# Designing a minibinder against a Porphyromonas serine protease

An arginine on a surface loop is the most distinctive residue of this site on the target, a serine protease from Porphyromonas. Further arginines lie nearby, among asparagines and leucines. An 86-residue minibinder is mutated against this target, and each trial is compared with the incumbent, the best design so far. Nothing is measured in the laboratory; all structures and effects on binding are a model's predictions.

Target sequence: MTQKENSLRKTNRELFISSDDEPTASRGKVAFEDKDEKYVSAEFVAYPRTEVKKAKSTPRAIIPKNRPSMEAVIGEDERELVIPENFPFTAICALRIKTRTGATYIGTGYFVSPRVILTAGHCVYIHSAGGWAEAVEVSPARNGKDAPFGSVIAKKFYALDAWKKRQDSNSDFGIIVLPEDCPLGTRTGHFECKTLRLNADYKKHLLHISGYPGDKGGKQQWYMSGMGECQGRLLKYDIDTMGGQSGSPVWICVDGQYHAVGVHTMGNPNMGNFATRINRTIMKIVESIKKANP

Starting binder: MKIKFKKFKKAKNKKELDKRIDIVLELIESGLDADDIIEFAKSNPGYTYKIDGNILLIFYDGQMIVEVKYNLKTKDVYNYDARKYE

## The first helix and its surroundings

Trial 1 changes L to V at position 25, in the binder's first helix. The starting design has no reliable placement on the target, so the leucine's partners are unknown. The mutation is predicted to diminish binding and is dropped. The variant cannot be placed either, leaving the result unexplained.

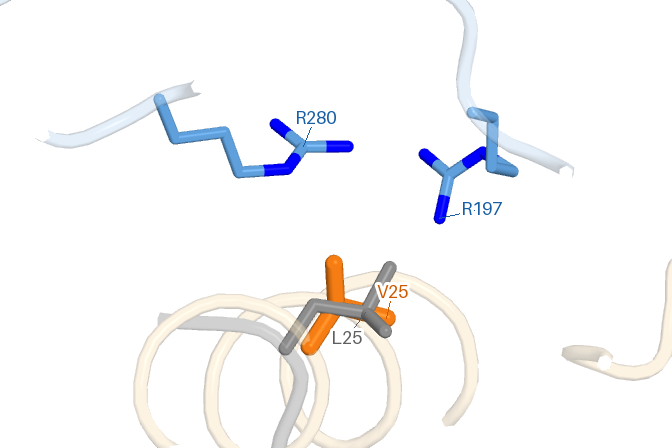
L to V at position 25, with the old side chain gray, the new one orange, and target R197 and R280 blue. In every panel, a dashed line is a polar contact in that particular model; some don't hold up in repeat predictions, and the text doesn't count them.

Trial 2 combines I to T at position 21, in the same helix, with R to V at position 83, in a loop, again without known prior contacts. This variant is expected to be a stronger binder and becomes the incumbent. A defined pose emerges, with T21 grazing target R197 and V83 grazing target L198. Removing an arginine may ease repulsion from this basic surface, but neither mutation is tested alone.

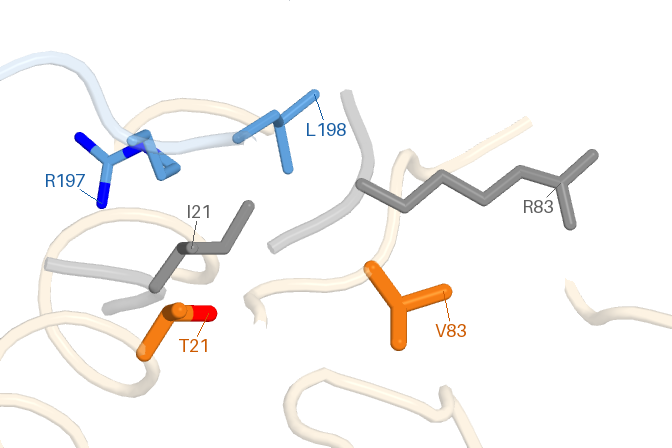
R to V at position 83 and I to T at position 21, with target R197 and L198.

Trial 3 changes S to T at position 30, where the first-helix serine rests against target N12. Predicted binding is essentially unchanged, and serine stays. Threonine brushes target N12, L15 and T281, while binder Y80 loses its hydrogen bond to target R277, so small gains and losses may cancel.

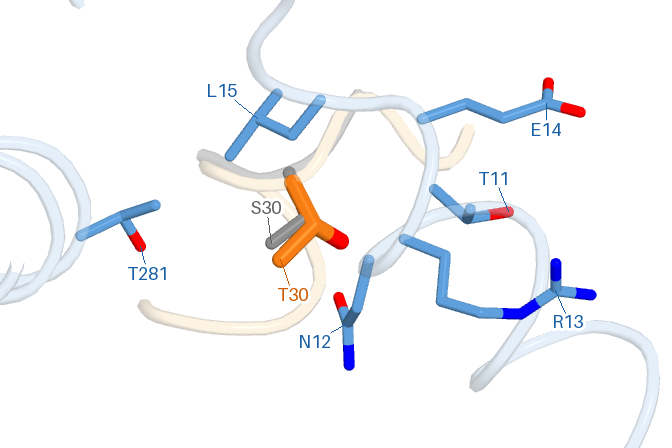
S to T at position 30, with target N12, L15, T281 and neighbours.

## The first helix and the fourth strand

Trial 4 pairs E to T at position 29 with D to E at position 81. The helical E29 forms a salt bridge with target R277, contacts target N279 and hydrogen-bonds to the backbone of target R280. D81, in the fourth strand, lies against target N199 and hydrogen-bonds to its backbone. By the model, the variant is far less likely to bind, and it is discarded. No dependable pose remains. Threonine lacks glutamate's charge and reach, and a longer acid at 81 may misalign the hydrogen bond; either could be responsible.

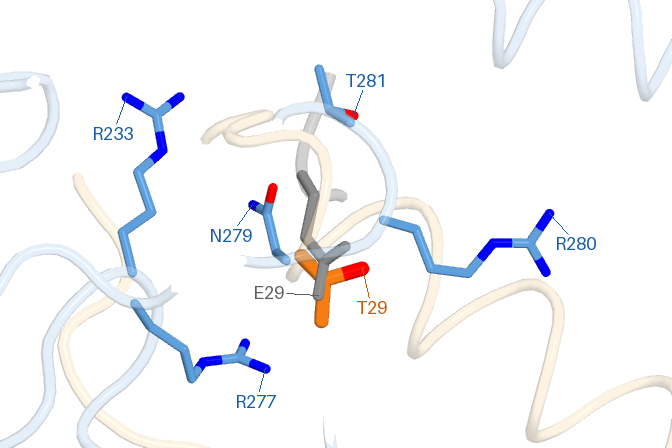
E to T at position 29, with target R233, R277, N279, R280 and T281.

Trial 5 makes S to Y at position 30 and D to T at position 81, replacing residues that meet target N12 and N199, respectively. The pair is predicted to diminish binding sharply and is not kept. The binder's placement becomes uncertain, perhaps because tyrosine is too bulky or because threonine cannot reproduce the aspartate's hydrogen bond.

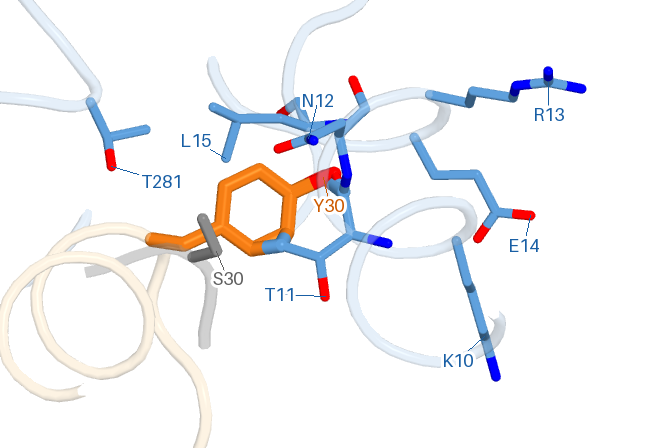
S to Y at position 30, with target K10 through L15 and T281.

Trial 6 introduces D to G at position 18, Y to M at position 80 and A to Q at position 82. Binder D18 engages target R197 through a salt bridge, packing and a backbone hydrogen bond, and binder A82 lies against the same arginine. Y80 rests on target G232 and hydrogen-bonds to target R277. A much weaker binder is expected, and the incumbent stands. The variant has no settled pose. Losing the acid or the tyrosine hydroxyl could matter, as could crowding at 82, but these effects cannot be separated.

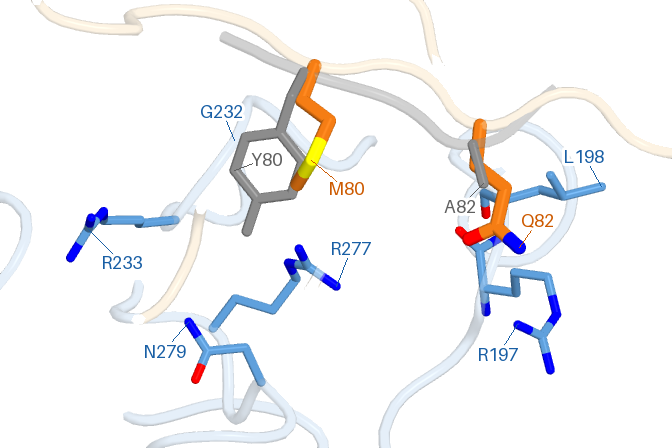
Y to M at position 80 and A to Q at position 82, overlaid on the earlier pose, with target residues including R197, G232 and R277.

## The helix face along the target's arginines

Trial 7 changes L to K at position 25, whose leucine now lightly contacts target R197 and R280. The model makes binding far less likely, so leucine is retained. The lysine variant cannot be reliably placed, plausibly because its positive charge is repelled by those arginines.

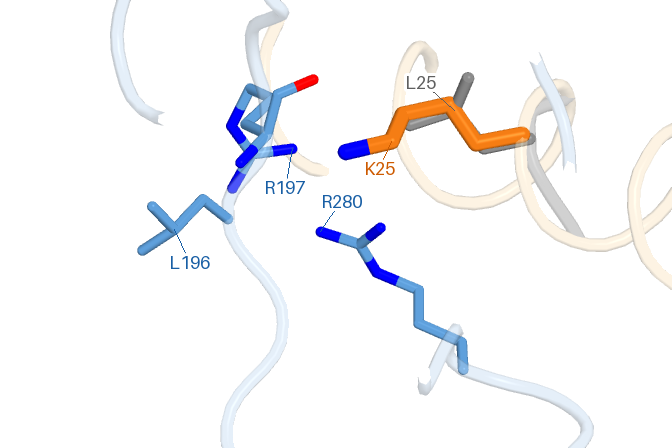
L to K at position 25, overlaid on the earlier pose, with target L196, R197 and R280.

Trial 8 makes D to Q at position 22. The aspartate forms salt bridges with target R197 and R280 and also lies against the latter. The mutation is predicted to diminish binding greatly and is rejected. The defined pose disappears with this single change, suggesting that the charge is important: glutamine can hydrogen-bond but cannot neutralize an arginine.

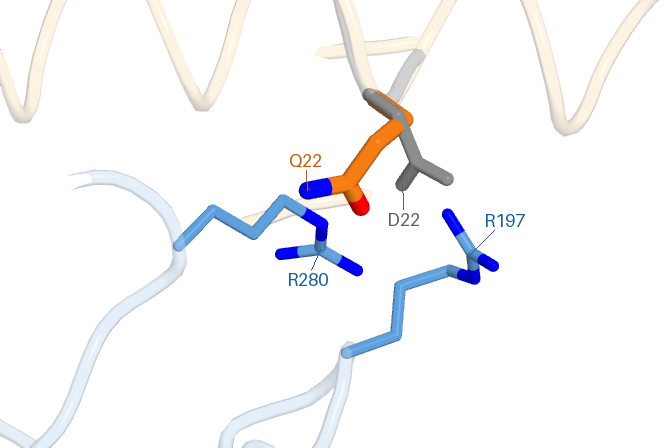
D to Q at position 22, overlaid on the earlier pose, with target R197 and R280.

Trial 9 changes S to I at position 30, replacing the serine that meets target N12. The variant is expected to be a stronger binder and takes over as incumbent. Isoleucine makes glancing contacts with target N12, R13, L15 and T281, although binder E29 gives up its hydrogen bond to the backbone of target R280. A medium-sized nonpolar side chain may cover this patch better than serine or threonine, without tyrosine's bulk.

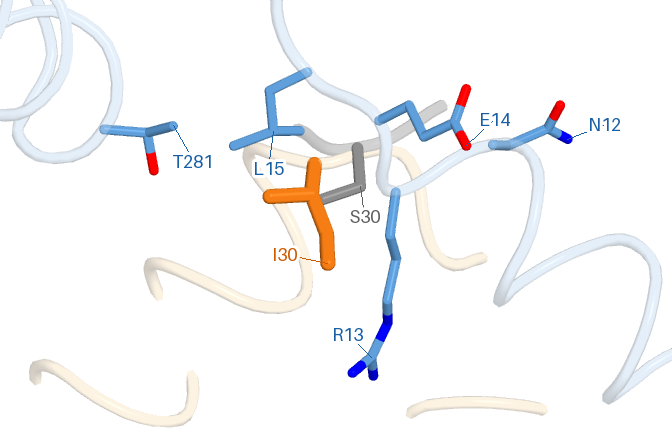
S to I at position 30, with target N12 through L15 and T281.

Trial 10 makes L to H at position 25, where the incumbent's leucine has no persistent target contact. The mutation is predicted to boost binding and is carried forward. Histidine has no lasting partner either, so contacts do not explain the gain. Being mostly neutral, it may escape the repulsion proposed for lysine.

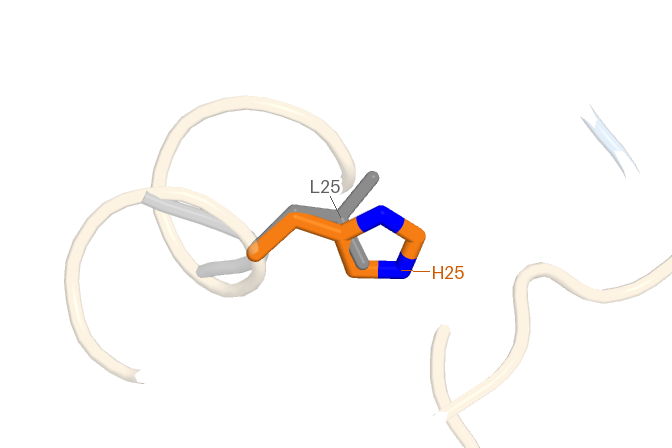
L to H at position 25, with the old binder overlaid on the new pose and no target residue near enough to draw.

## The periphery and the target's amino terminus

Trial 11 combines T to R at position 21, Y to H at position 47 and Y to F at position 78. The original contacts are light: T21 with target R197, first-strand Y47 with target E5, and fourth-strand Y78 with target Q231 and G232. The variant is expected to be a far weaker binder and is set aside. In a shifted pose, R21 sits close to target R197, H47 loses contact, and F78 only skims target Q231. Target R197 also loses its packing with binder D18 and its salt bridge with binder D22. Repulsion between the arginines is a plausible cause, though it is not isolated.

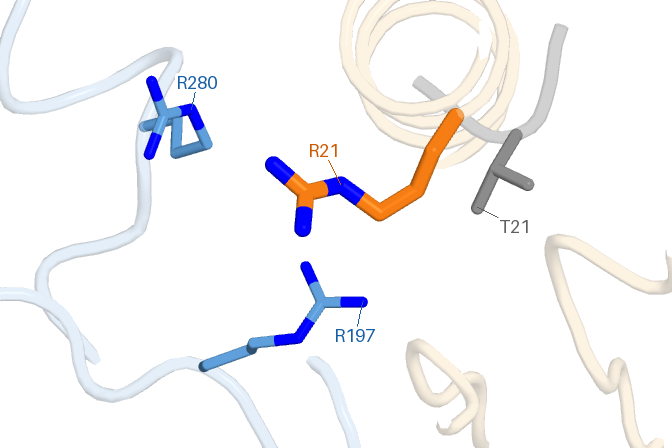
T to R at position 21, with target R197 and R280.

Trial 12 alters the first helix with D to S at position 18, E to Y at position 26 and L to Y at position 27. D18 pairs with target R197, E26 forms salt bridges with target R9, R280 and K284, and L27 grazes target L8. Binding is much less likely, by the model, and the mutations are dropped. No trustworthy pose survives, possibly because acids facing a basic surface are removed, although the added rings may also interfere.

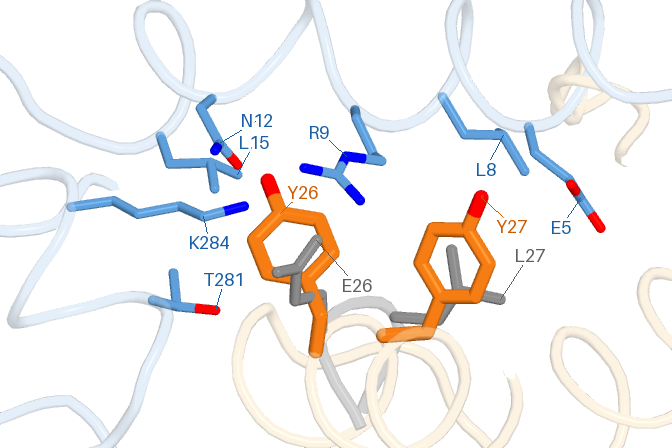
E to Y at position 26 and L to Y at position 27, overlaid on the earlier pose, with target residues including L8, R9 and K284.

Trial 13 changes R to Y at position 20, a first-helix arginine that forms a salt bridge with target E5. A weaker binder is expected, and arginine stays. Tyrosine finds no stable partner and the pose moves, which suggests that the ion pair helps orient this incumbent.

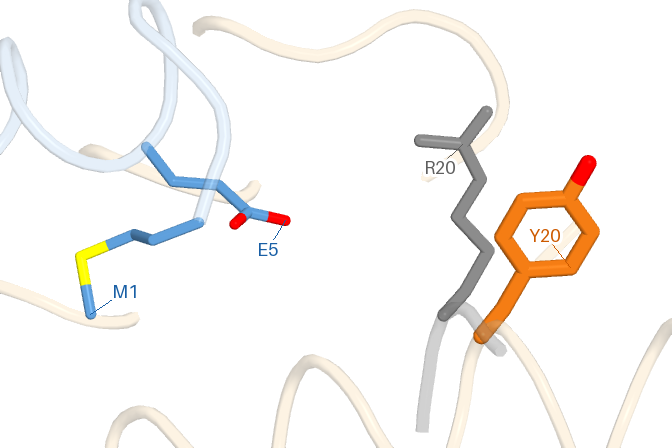
R to Y at position 20, with target M1 and E5.

Trial 14 makes I to L at position 3, K to P at position 9 and I to E at position 23. The first two are loop positions without sustained target contact, while the helical I23 lies against target E5. Together they are predicted to boost binding, and all pass into the incumbent. The pose shifts, binder Y80 stops packing against target R233, and none of the new residues holds a target contact. A more negative net charge may suit the site, but the contacts single out no mutation.

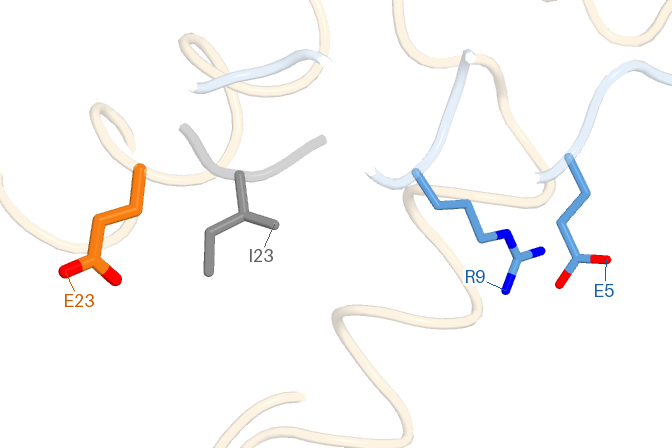
I to E at position 23, with target E5 and R9.

Trial 15 changes F to Y at position 5, a binder loop residue with no consistent target partner. By the model, the variant is about as likely to bind, and phenylalanine remains. Tyrosine also stays unengaged, so its hydroxyl probably adds nothing to the interface.

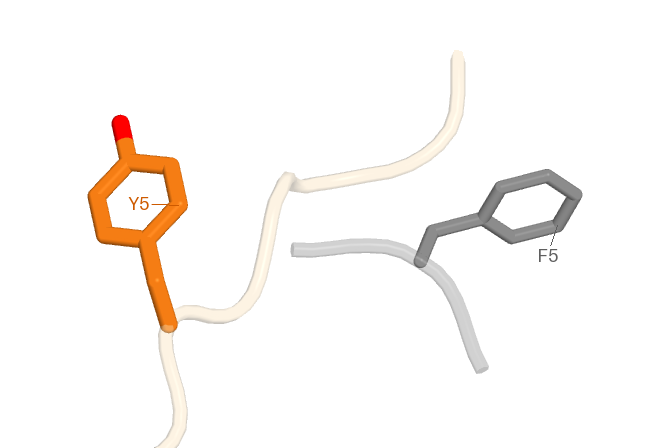
F to Y at position 5, with the old binder overlaid on the new pose and no target residue near enough to draw.

## The interface as a whole

The best design comes from trial 14 and also carries the mutations of trials 2, 9 and 10. It is expected to be a far stronger binder than the starting design, and its interface is predicted with confidence.

Final binder: MKLKFKKFPKAKNKKELDKRTDEVHELIEIGLDADDIIEFAKSNPGYTYKIDGNILLIFYDGQMIVEVKYNLKTKDVYNYDAVKYE

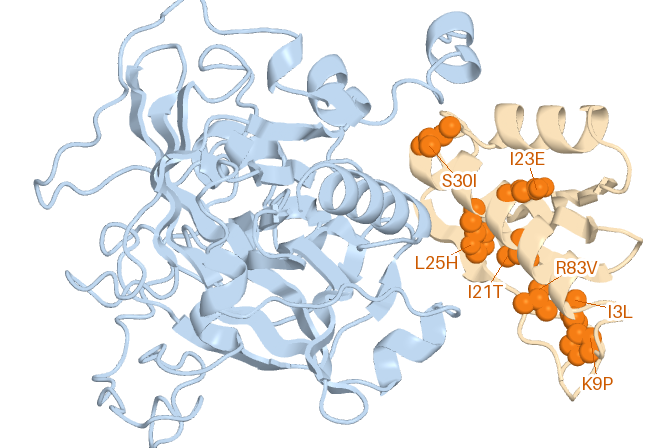
The final complex, with the target pale blue, the binder pale orange and side chains that differ from the start as orange spheres.

The predictions favor an acidic helix face against the target's basic residues. Binder D18 pairs with target R197, D22 with target R197 and R280, and E26 with target K284; only D22 is tested alone. From the second helix, D36 pairs with target R9. Binder E29 lies against target N279 and T281, hydrogen-bonding to the latter and, through its own backbone, to target R233. Medium-sized nonpolar side chains suit the adjoining patch, where I30 meets target N12 and L15, and L32 meets target L8.

The fourth strand supplies modelled hydrogen bonds and close packing. Binder N79, Y80 and D81 all bond to target N199, with N79 also bonding to target G232 and Y80 to target R277. The small A82 fits against target R197, and K84, just beyond the strand, against target L198.

The predictions therefore favor preserving these acids and strand contacts, with isoleucine at binder position 30 and histidine at 25. They argue against neutralizing position 22 or placing lysine at 25. Less certainly, since the evidence comes from combined mutations, they also disfavor positive charge at 21, a large aromatic ring at 30 and replacement of the aspartate at 81.